User: How does this minibinder sit on its target, an XRE family transcriptional regulator from Alphaproteobacteria?

Starting design: MRSREQAVAYLVKVFHRMYRETGDEELARRTMAAMAEGDPELFDELERRFLELVEEYEAERAAEQ

Target: MTPFGYKMRQLRADKNVTQQQQADFLGVSKAYISALENGARGKPSTVLVDQICVWLGLIWDDAEELKRLATLSHPKPTIDVRKHTPDAVMLANMMAQNIERLDDQDCRLLLTALEKRLR

Structure prediction before any mutation:
């Protein structure tokens, strides 16, 4: 489940709408929406996210949060470290090689640390 | 401070971005109709302002050719 997919399910529950209603509005299949939520069809396009936000009544900060989560929902993110320090190169490669060995608590700790540094 | 007028202005820009990204005016208008369901005054205002932006955009593109 991607961050976008998790948030999408929460928003549909909060608004008391179904995945089928969303599919009908967007002009796509339920299967397509499920695939986006699970990351099987890549990150959602900006236009698609805009349509979803408008349909759900999300504007300003609420719309920006969903858009942010969509950018963090690419199933195969790439990191170009060619112009970075040895530590940055090592960090990117250790993440790529070991992400499957990290449990949810490990990931939460690393996310928190990263977010703190980026403030 | 945010008002109805500010919210409308925000939404018009979102619908215009949909048009600019896709070239599909009907996509933007269908999205607008669904969002403004049950509020015909809101829909009329959004549509009017959206179409004004579309016409200005298309006139600028034509003049650049």
């Amino acid at each position: 489940m991607t961050p976008f997919g998790y948030k999408m399910r929460q928003l549909r529950a909060d608004k008391n709408v179904t995945q089928q209603q969303q599919a009908d509005f967007l002009g796509v299949s339920k299967a397509y929406i499920s695939a986006l939520e699970n990351g099987a069809r890549g990150k959602p396009s900006t236009v698609l996210v805009d349509q979803i936000c408008v349909w759900l009544g999300l504007i300003w900060d609420d719309a920006e949060e969903l858009k942010r989560l969509a950018t963090l929902s690419h199933p195969k993110p790439t990191i170009d470290v060619r112009k970075h320090t040895p530590d940055a190169v090592m960090l990117a490669n250790m993440m790529a090689q070991n992400i499957e060995r990290l449990d949810d608590q490990d990931c939460r700790l690393l996310l928190t640390a990263l977010e703190k540094r980026l403030r | 401070m945010r008002s109805r007028e500010q919210a409308v202005a925000y939404l018009v820009k979102v619908f215009h971005r949909m048009y600019r990204e896709t070239g599909d005016e009907e996509l933007a208008r269908r999205t607008m109709a669904a969002m403004a369901e049950g509020d015909p005054e809101l829909f009329d205002e959004l549509e009017r302002r959206f179409l004004e932006l579309v016409e200005e955009y298309e006139a600028e593109r034509a003049a650049e050719q």

Expert: Every structure and binding effect here is computed, with nothing measured experimentally. Two binder helices form most of the interface. On the first, Ala7, Tyr10 and Leu11 meet the target's Ile59–Trp60 loop, while Val14, Phe15, Met18, Glu21 and Thr22 follow the target helix bearing Val47, Asp50, Gln51 and Val54. On the second, Leu27, Thr31, Ala34 and Met35 cover the target's Phe25, Gln51 and Val54. Binder Arg2 and Arg17 form salt bridges with target Asp61 and Asp50, respectively.

User: What happens to the binder with methionine in place of Gln6 and leucine in place of Tyr10?

Expert: Predicted binding is far weaker. Gln6 only grazes the target's Trp60, but Tyr10 rests against both Ile59 and Trp60. The candidate has no reliable placement, so blaming the lost aromatic ring is an inference.

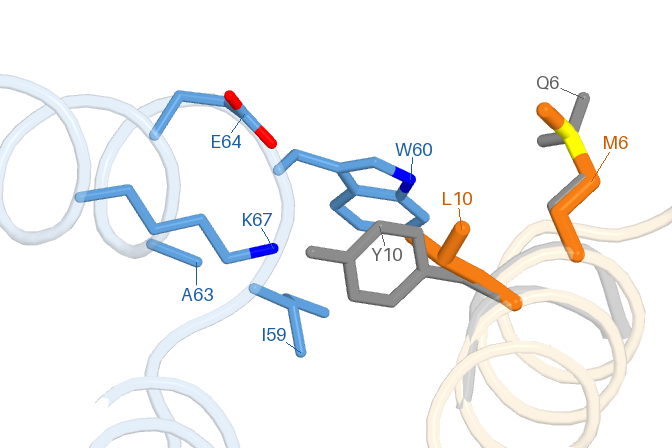
Leucine at 10 and methionine at 6 near target Ile59 and Trp60, with old side chains gray, new ones orange and target residues blue. Each close-up shows one of several predicted models, with close polar atoms joined by dashes; the description keeps to bonds found in a majority of the models.

User: And alanine in place of Phe15, with leucine in place of Glu21?

Expert: This ranks far worse than the starting design. Phe15 ordinarily contacts target Val54, and Glu21 target Val47. The new contacts are uncertain, though shrinking phenylalanine to alanine plausibly leaves a cavity.

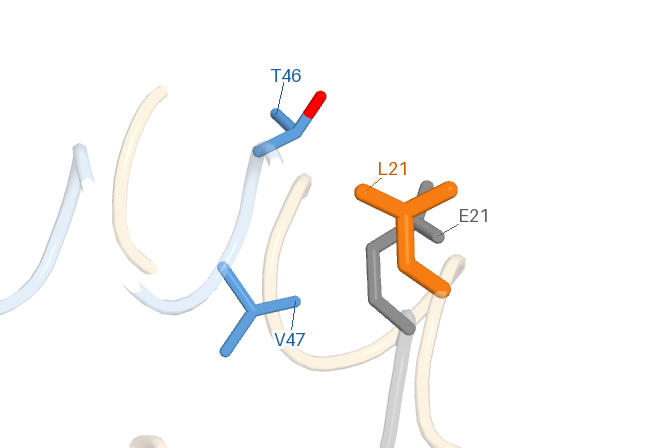
Leucine in place of Glu21, beside target Thr46 and Val47.

User: What about phenylalanine in place of Leu27 and arginine in place of Leu51?

Expert: Predicted binding is essentially unchanged, so the starting design remains the current lead. Phe27 keeps leucine's contact with target Gln51 and adds Val47, but binder Thr31 loses target Val54, perhaps offsetting that gain. Binder position 51 makes no lasting target contact either way.

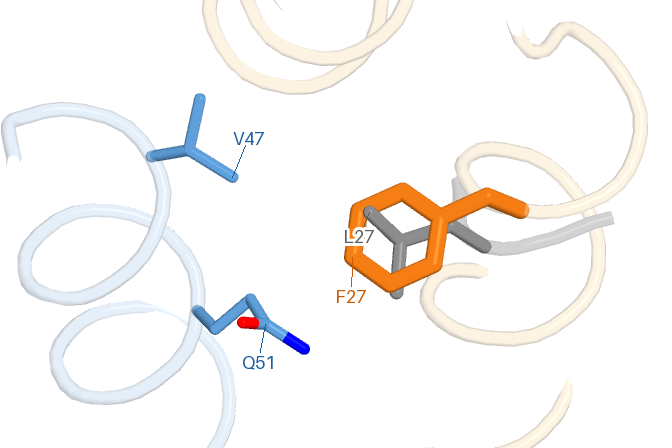
Phenylalanine in place of Leu27, with target Val47 and Gln51.

User: Phenylalanine in place of Tyr10, plus glutamine in place of Met35?

Expert: The pair is predicted to destabilize the complex greatly, and no dependable arrangement emerges. The ring lying against target Ile59 and Trp60 loses its hydroxyl, while a side chain covering target Val54 turns polar. Either mutation could be responsible.

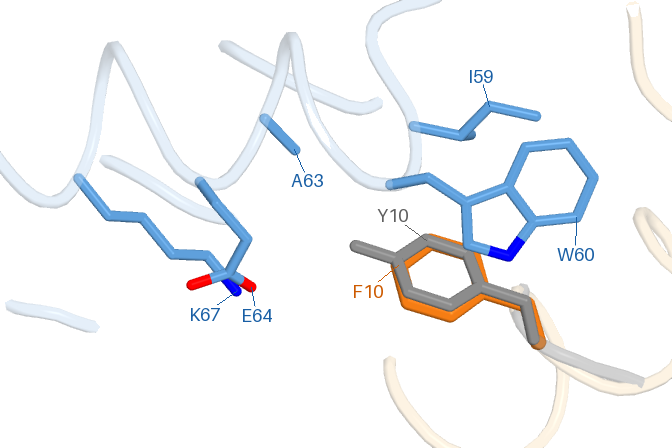
Phenylalanine in place of Tyr10, overlaid on the earlier pose near target Ile59, Trp60 and Glu64.

User: How do leucine in place of Phe15 and glutamine in place of Met18 fare?

Expert: The candidate is predicted to bind far more weakly. In the current lead, Phe15 meets target Val54 and Met18 lies across target Asp50 and Gln51. Reduced nonpolar bulk may loosen this central patch, although the new geometry is unresolved.

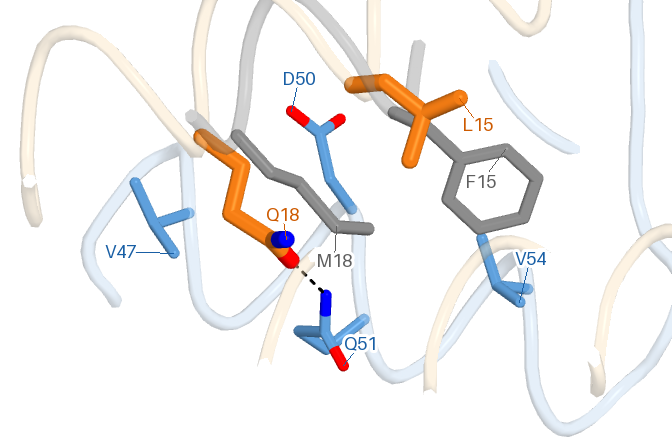
Leucine at 15 and glutamine at 18, with target Asp50, Gln51 and Val54.

User: What of phenylalanine in place of Gln6 and methionine in place of Ala7?

Expert: They are predicted to impair binding. Phe6 skims target Trp60 just as glutamine does. Met7 gives up alanine's packing against Trp60 for a glancing touch on target Ile59, and binder Leu11 loses its hold on Ile59. The added bulk apparently fits the loop less well in this combination.

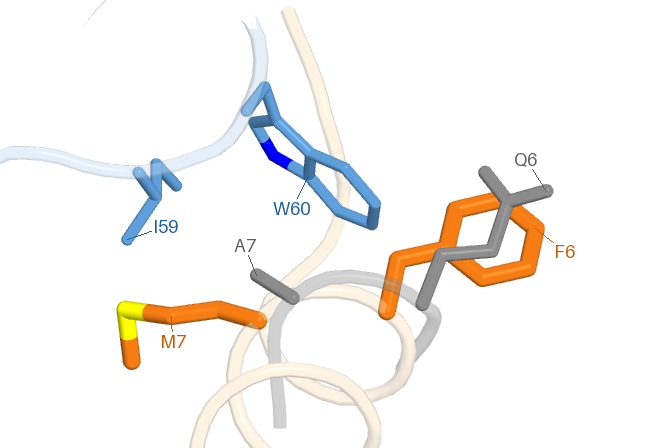
Phenylalanine at 6 and methionine at 7, beside target Ile59 and Trp60.

User: And glycine in place of Glu37, alone?

Expert: It ranks worse. This binder loop residue has no persistent target contact, and the candidate cannot be placed reliably, so contacts do not explain the result. Glycine might make the loop too flexible.

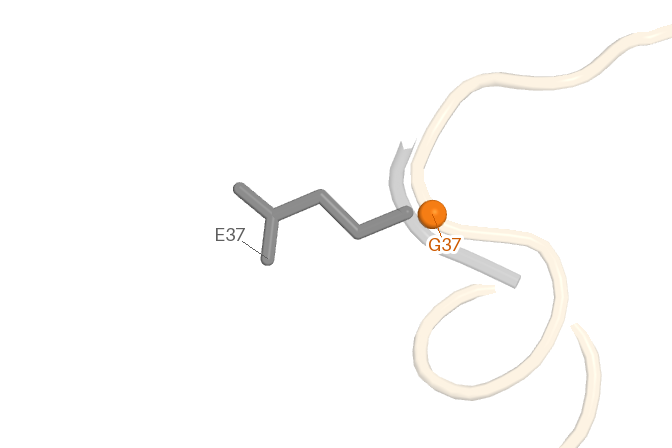
Glycine in place of Glu37, with no target residue near enough to draw.

User: Methionine in place of Gln6, together with glycine in place of Thr31?

Expert: Predicted binding is weaker. Gln6 hardly reaches target Trp60, whereas Thr31 touches target Phe25, Gln51 and Val54. Glycine removes that side chain and tends to weaken helices, a plausible cause, though the resulting contacts are unclear.

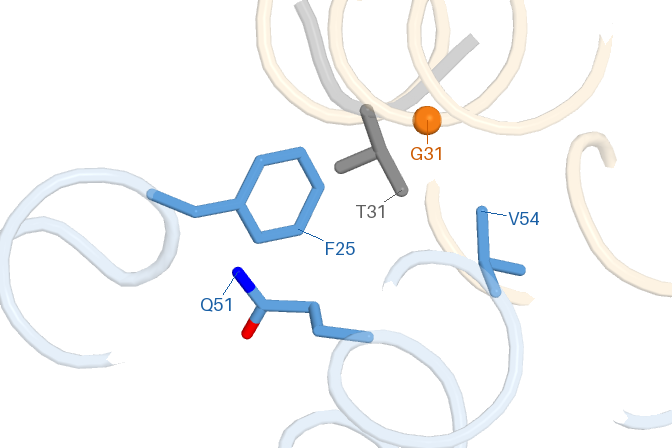
Glycine in place of Thr31, with target Phe25, Gln51 and Val54.

User: What follows from valine in place of Leu11 and isoleucine in place of Arg30?

Expert: This candidate is predicted to bind more weakly, with no settled position on the target. Leu11 contacts target Ile59, which the shorter valine may struggle to reach. Arg30 has no regular target partner, but its mutation could affect the binder's fold.

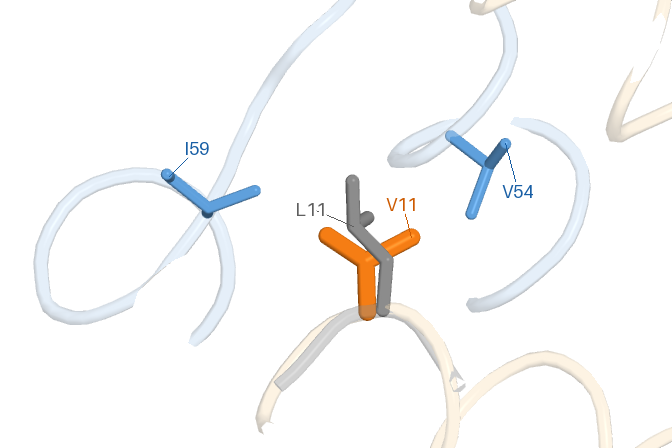
Valine in place of Leu11, near target Val54 and Ile59.

User: How about methionine in place of Ala7 and arginine in place of Met18?

Expert: That ranks far worse. Ala7 normally sits against target Trp60, and Met18 against target Asp50 and Gln51. Arginine could in principle pair with Asp50, but no trustworthy pose supports this. Burying its charge may be costly.

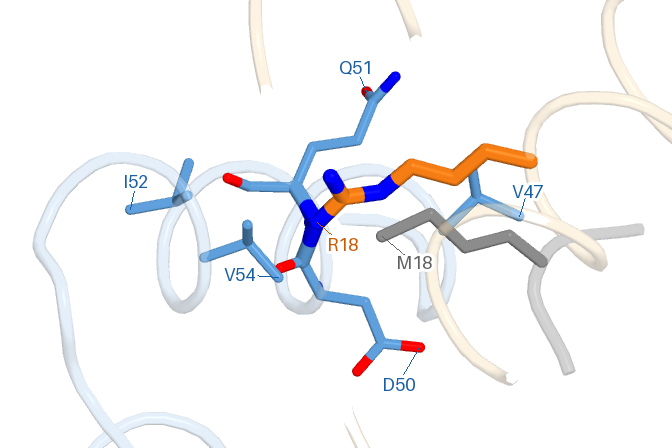
Arginine in place of Met18, among target Val47, Asp50, Gln51 and Val54.

User: Glycine in place of Thr31, with leucine in place of Ala34?

Expert: These mutations are predicted to destabilize the complex. Leu34 keeps target Phe25 and adds Trp55, binder Tyr10 gains a hydrogen bond to target Glu64, and binder Met35 reaches target Gly57 and Ile59. However, Gly31 retains only a faint touch on target Val54, losing Phe25 and Gln51. That loss, or glycine's flexibility, may outweigh the gains.

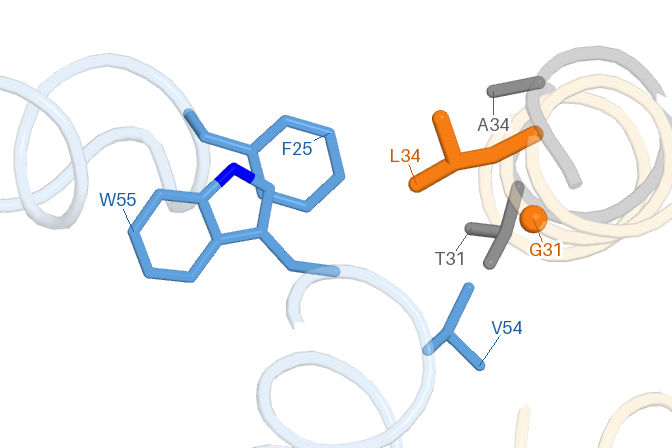
Glycine at 31 and leucine at 34 near target Phe25, Val54 and Trp55, with the old binder overlaid on the new pose.

User: What does methionine in place of Arg2 do?

Expert: It is predicted to impair binding. Arg2, in the binder's opening loop, leans on target Trp60 and pairs with Asp61. Methionine cannot form that salt bridge, which may explain the decline, although its own position is uncertain.

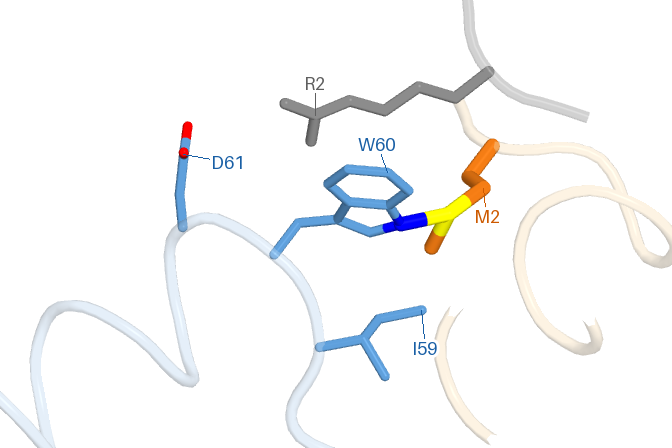
Methionine in place of Arg2, with target Ile59, Trp60 and Asp61.

User: And aspartate in place of Phe15, with leucine in place of Glu21?

Expert: Predicted binding is much weaker, without a reliable bound structure. A charge replaces the ring against target Val54, probably a poor match. Yet both this candidate and the one with alanine at 15 also alter Glu21, the partner of target Val47, so neither isolates position 15.

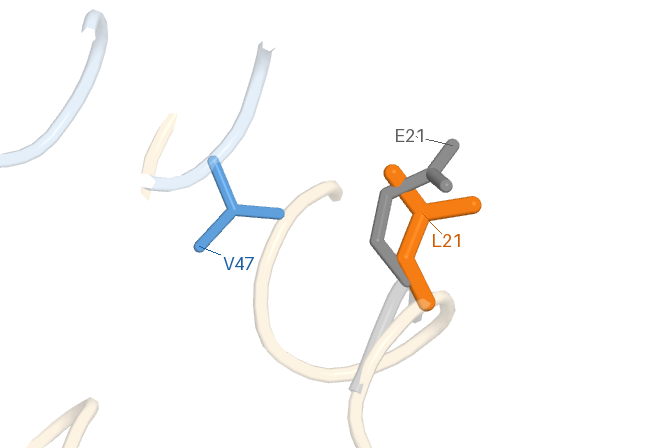
Leucine in place of Glu21, overlaid on the earlier pose beside target Val47.

User: What about asparagine in place of Thr31 and valine in place of Ala34?

Expert: This ranks better than the starting design and becomes the current lead. Asn31 keeps target Val54 but releases Phe25 and Gln51, while Val34 holds Phe25 and adds Val54. Elsewhere, binder Gln6 takes over from Ala7 against target Trp60, and binder Tyr10 hydrogen-bonds to target Glu64. Valine may fill the nonpolar patch better than alanine, but the two mutations cannot be credited separately.

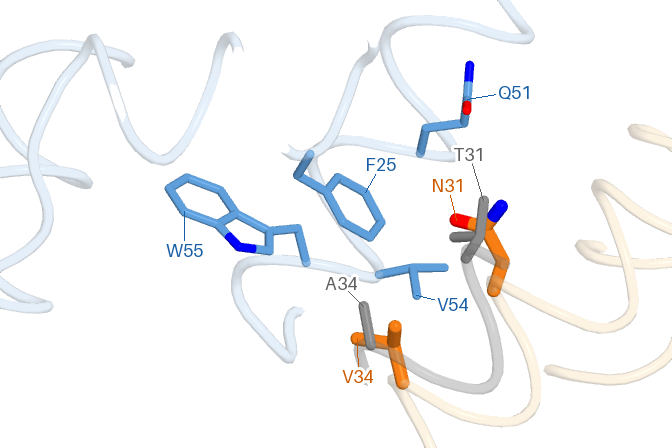
Asparagine at 31 and valine at 34, with target Phe25, Gln51 and Val54.

User: On that background, tryptophan in place of Met35?

Expert: The candidate is predicted to bind more tightly, and Trp35 joins Asn31 and Val34 in the current lead. Methionine contacts only target Val54; tryptophan keeps it and extends over Gly57, Leu58 and Ile59. Its broad ring seems suited to spanning the junction of the target's helix and loop.

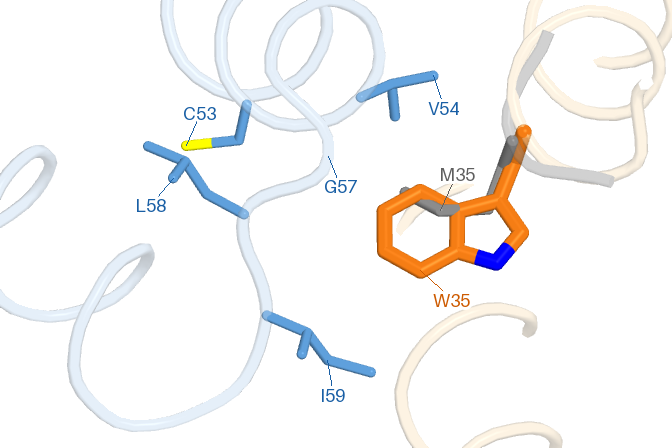
Tryptophan in place of Met35, beside target Val54, Gly57, Leu58 and Ile59.

User: How do tyrosine in place of Leu27 and phenylalanine in place of Asn31 fare?

Expert: They rank far worse, and the current lead stands. In that design, Leu27 just brushes target Val47 and Gln51, and Asn31 rests on target Val54. Two added rings may crowd this face, though the candidate's placement is too uncertain to tell.

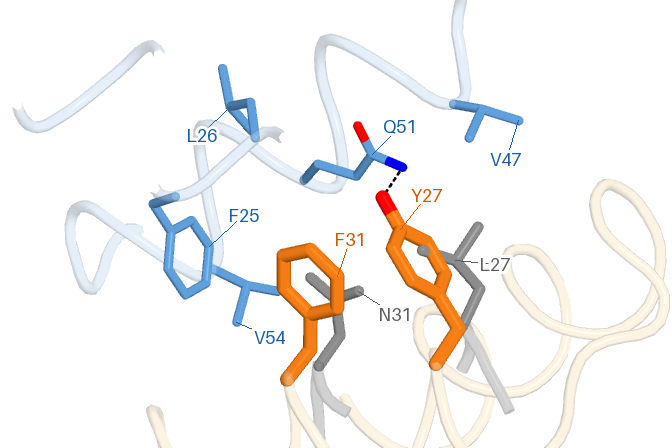
Tyrosine at 27 and phenylalanine at 31, with target Phe25, Val47, Gln51 and Val54.

User: And methionine in place of both Ala7 and Leu11?

Expert: Predicted binding is stronger, so both are carried forward. Ala7 only grazes target Ile59 and Trp60 in the current lead, whereas Met7 settles against Ile59, and Met11 preserves leucine's contact there. Methionine at 7 also appears in two candidates that rank worse, so its value probably depends on the surrounding residues.

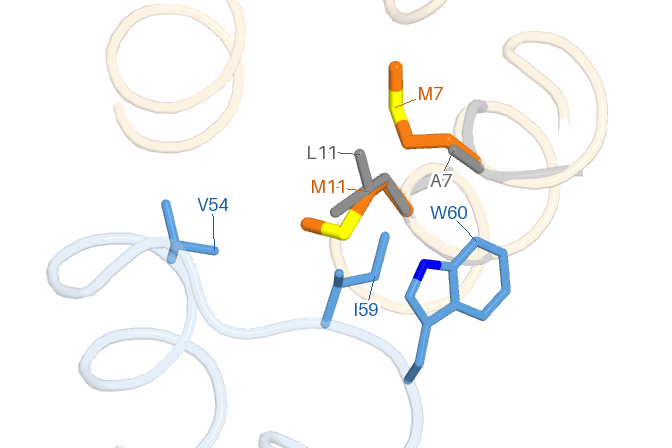
Methionines at 7 and 11, near target Val54, Ile59 and Trp60.

User: Which design is best overall?

Expert: The one carrying Met7, Met11, Asn31, Val34 and Trp35. It ranks far better than the starting design, and its interface is predicted with confidence.

Final design: MRSREQMVAYMVKVFHRMYRETGDEELARRNMAVWAEGDPELFDELERRFLELVEEYEAERAAEQ

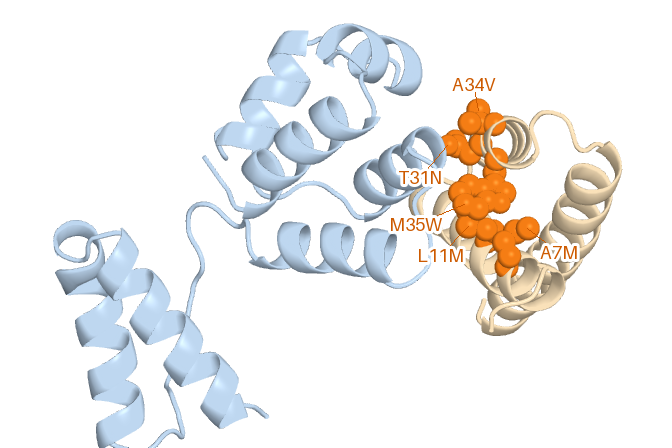
The whole final complex, with the target pale blue, the binder pale orange and side chains that differ from the start as orange spheres.

User: What does this target want from a binder?

Expert: The predictions favor nonpolar coverage running from the target's Phe25 across Val54 to its Ile59–Trp60 loop. On the binder's second helix, that means tryptophan at 35, the only gain traced to a single mutation, alongside the compact pairing of Asn31 and Val34. On the first helix, they favor flexible methionines together at 7 and 11 against target Ile59, and tyrosine at 10, whose ring covers the loop while it hydrogen-bonds to target Glu64.

They also favor keeping the binder's large nonpolar Phe15 and Met18, although that evidence comes from paired mutations, and Phe15 is not among the final design's steady target contacts. Arginine is preferred to methionine at binder position 2, where it finishes against target Trp60 without its original salt bridge. Binder Val14 and Arg17 stay on target Asp50, and Thr22 on target Val47, but no candidate tests them.

The predictions disfavor glycine at binder positions 31 and 37, combinations that shrink Phe15 or put polar or charged groups at 15, 18 or 35, and aromatic rings at 27 and 31 together. Extra contacts do not always strengthen predicted binding, so each gain needs weighing against the packing lost nearby.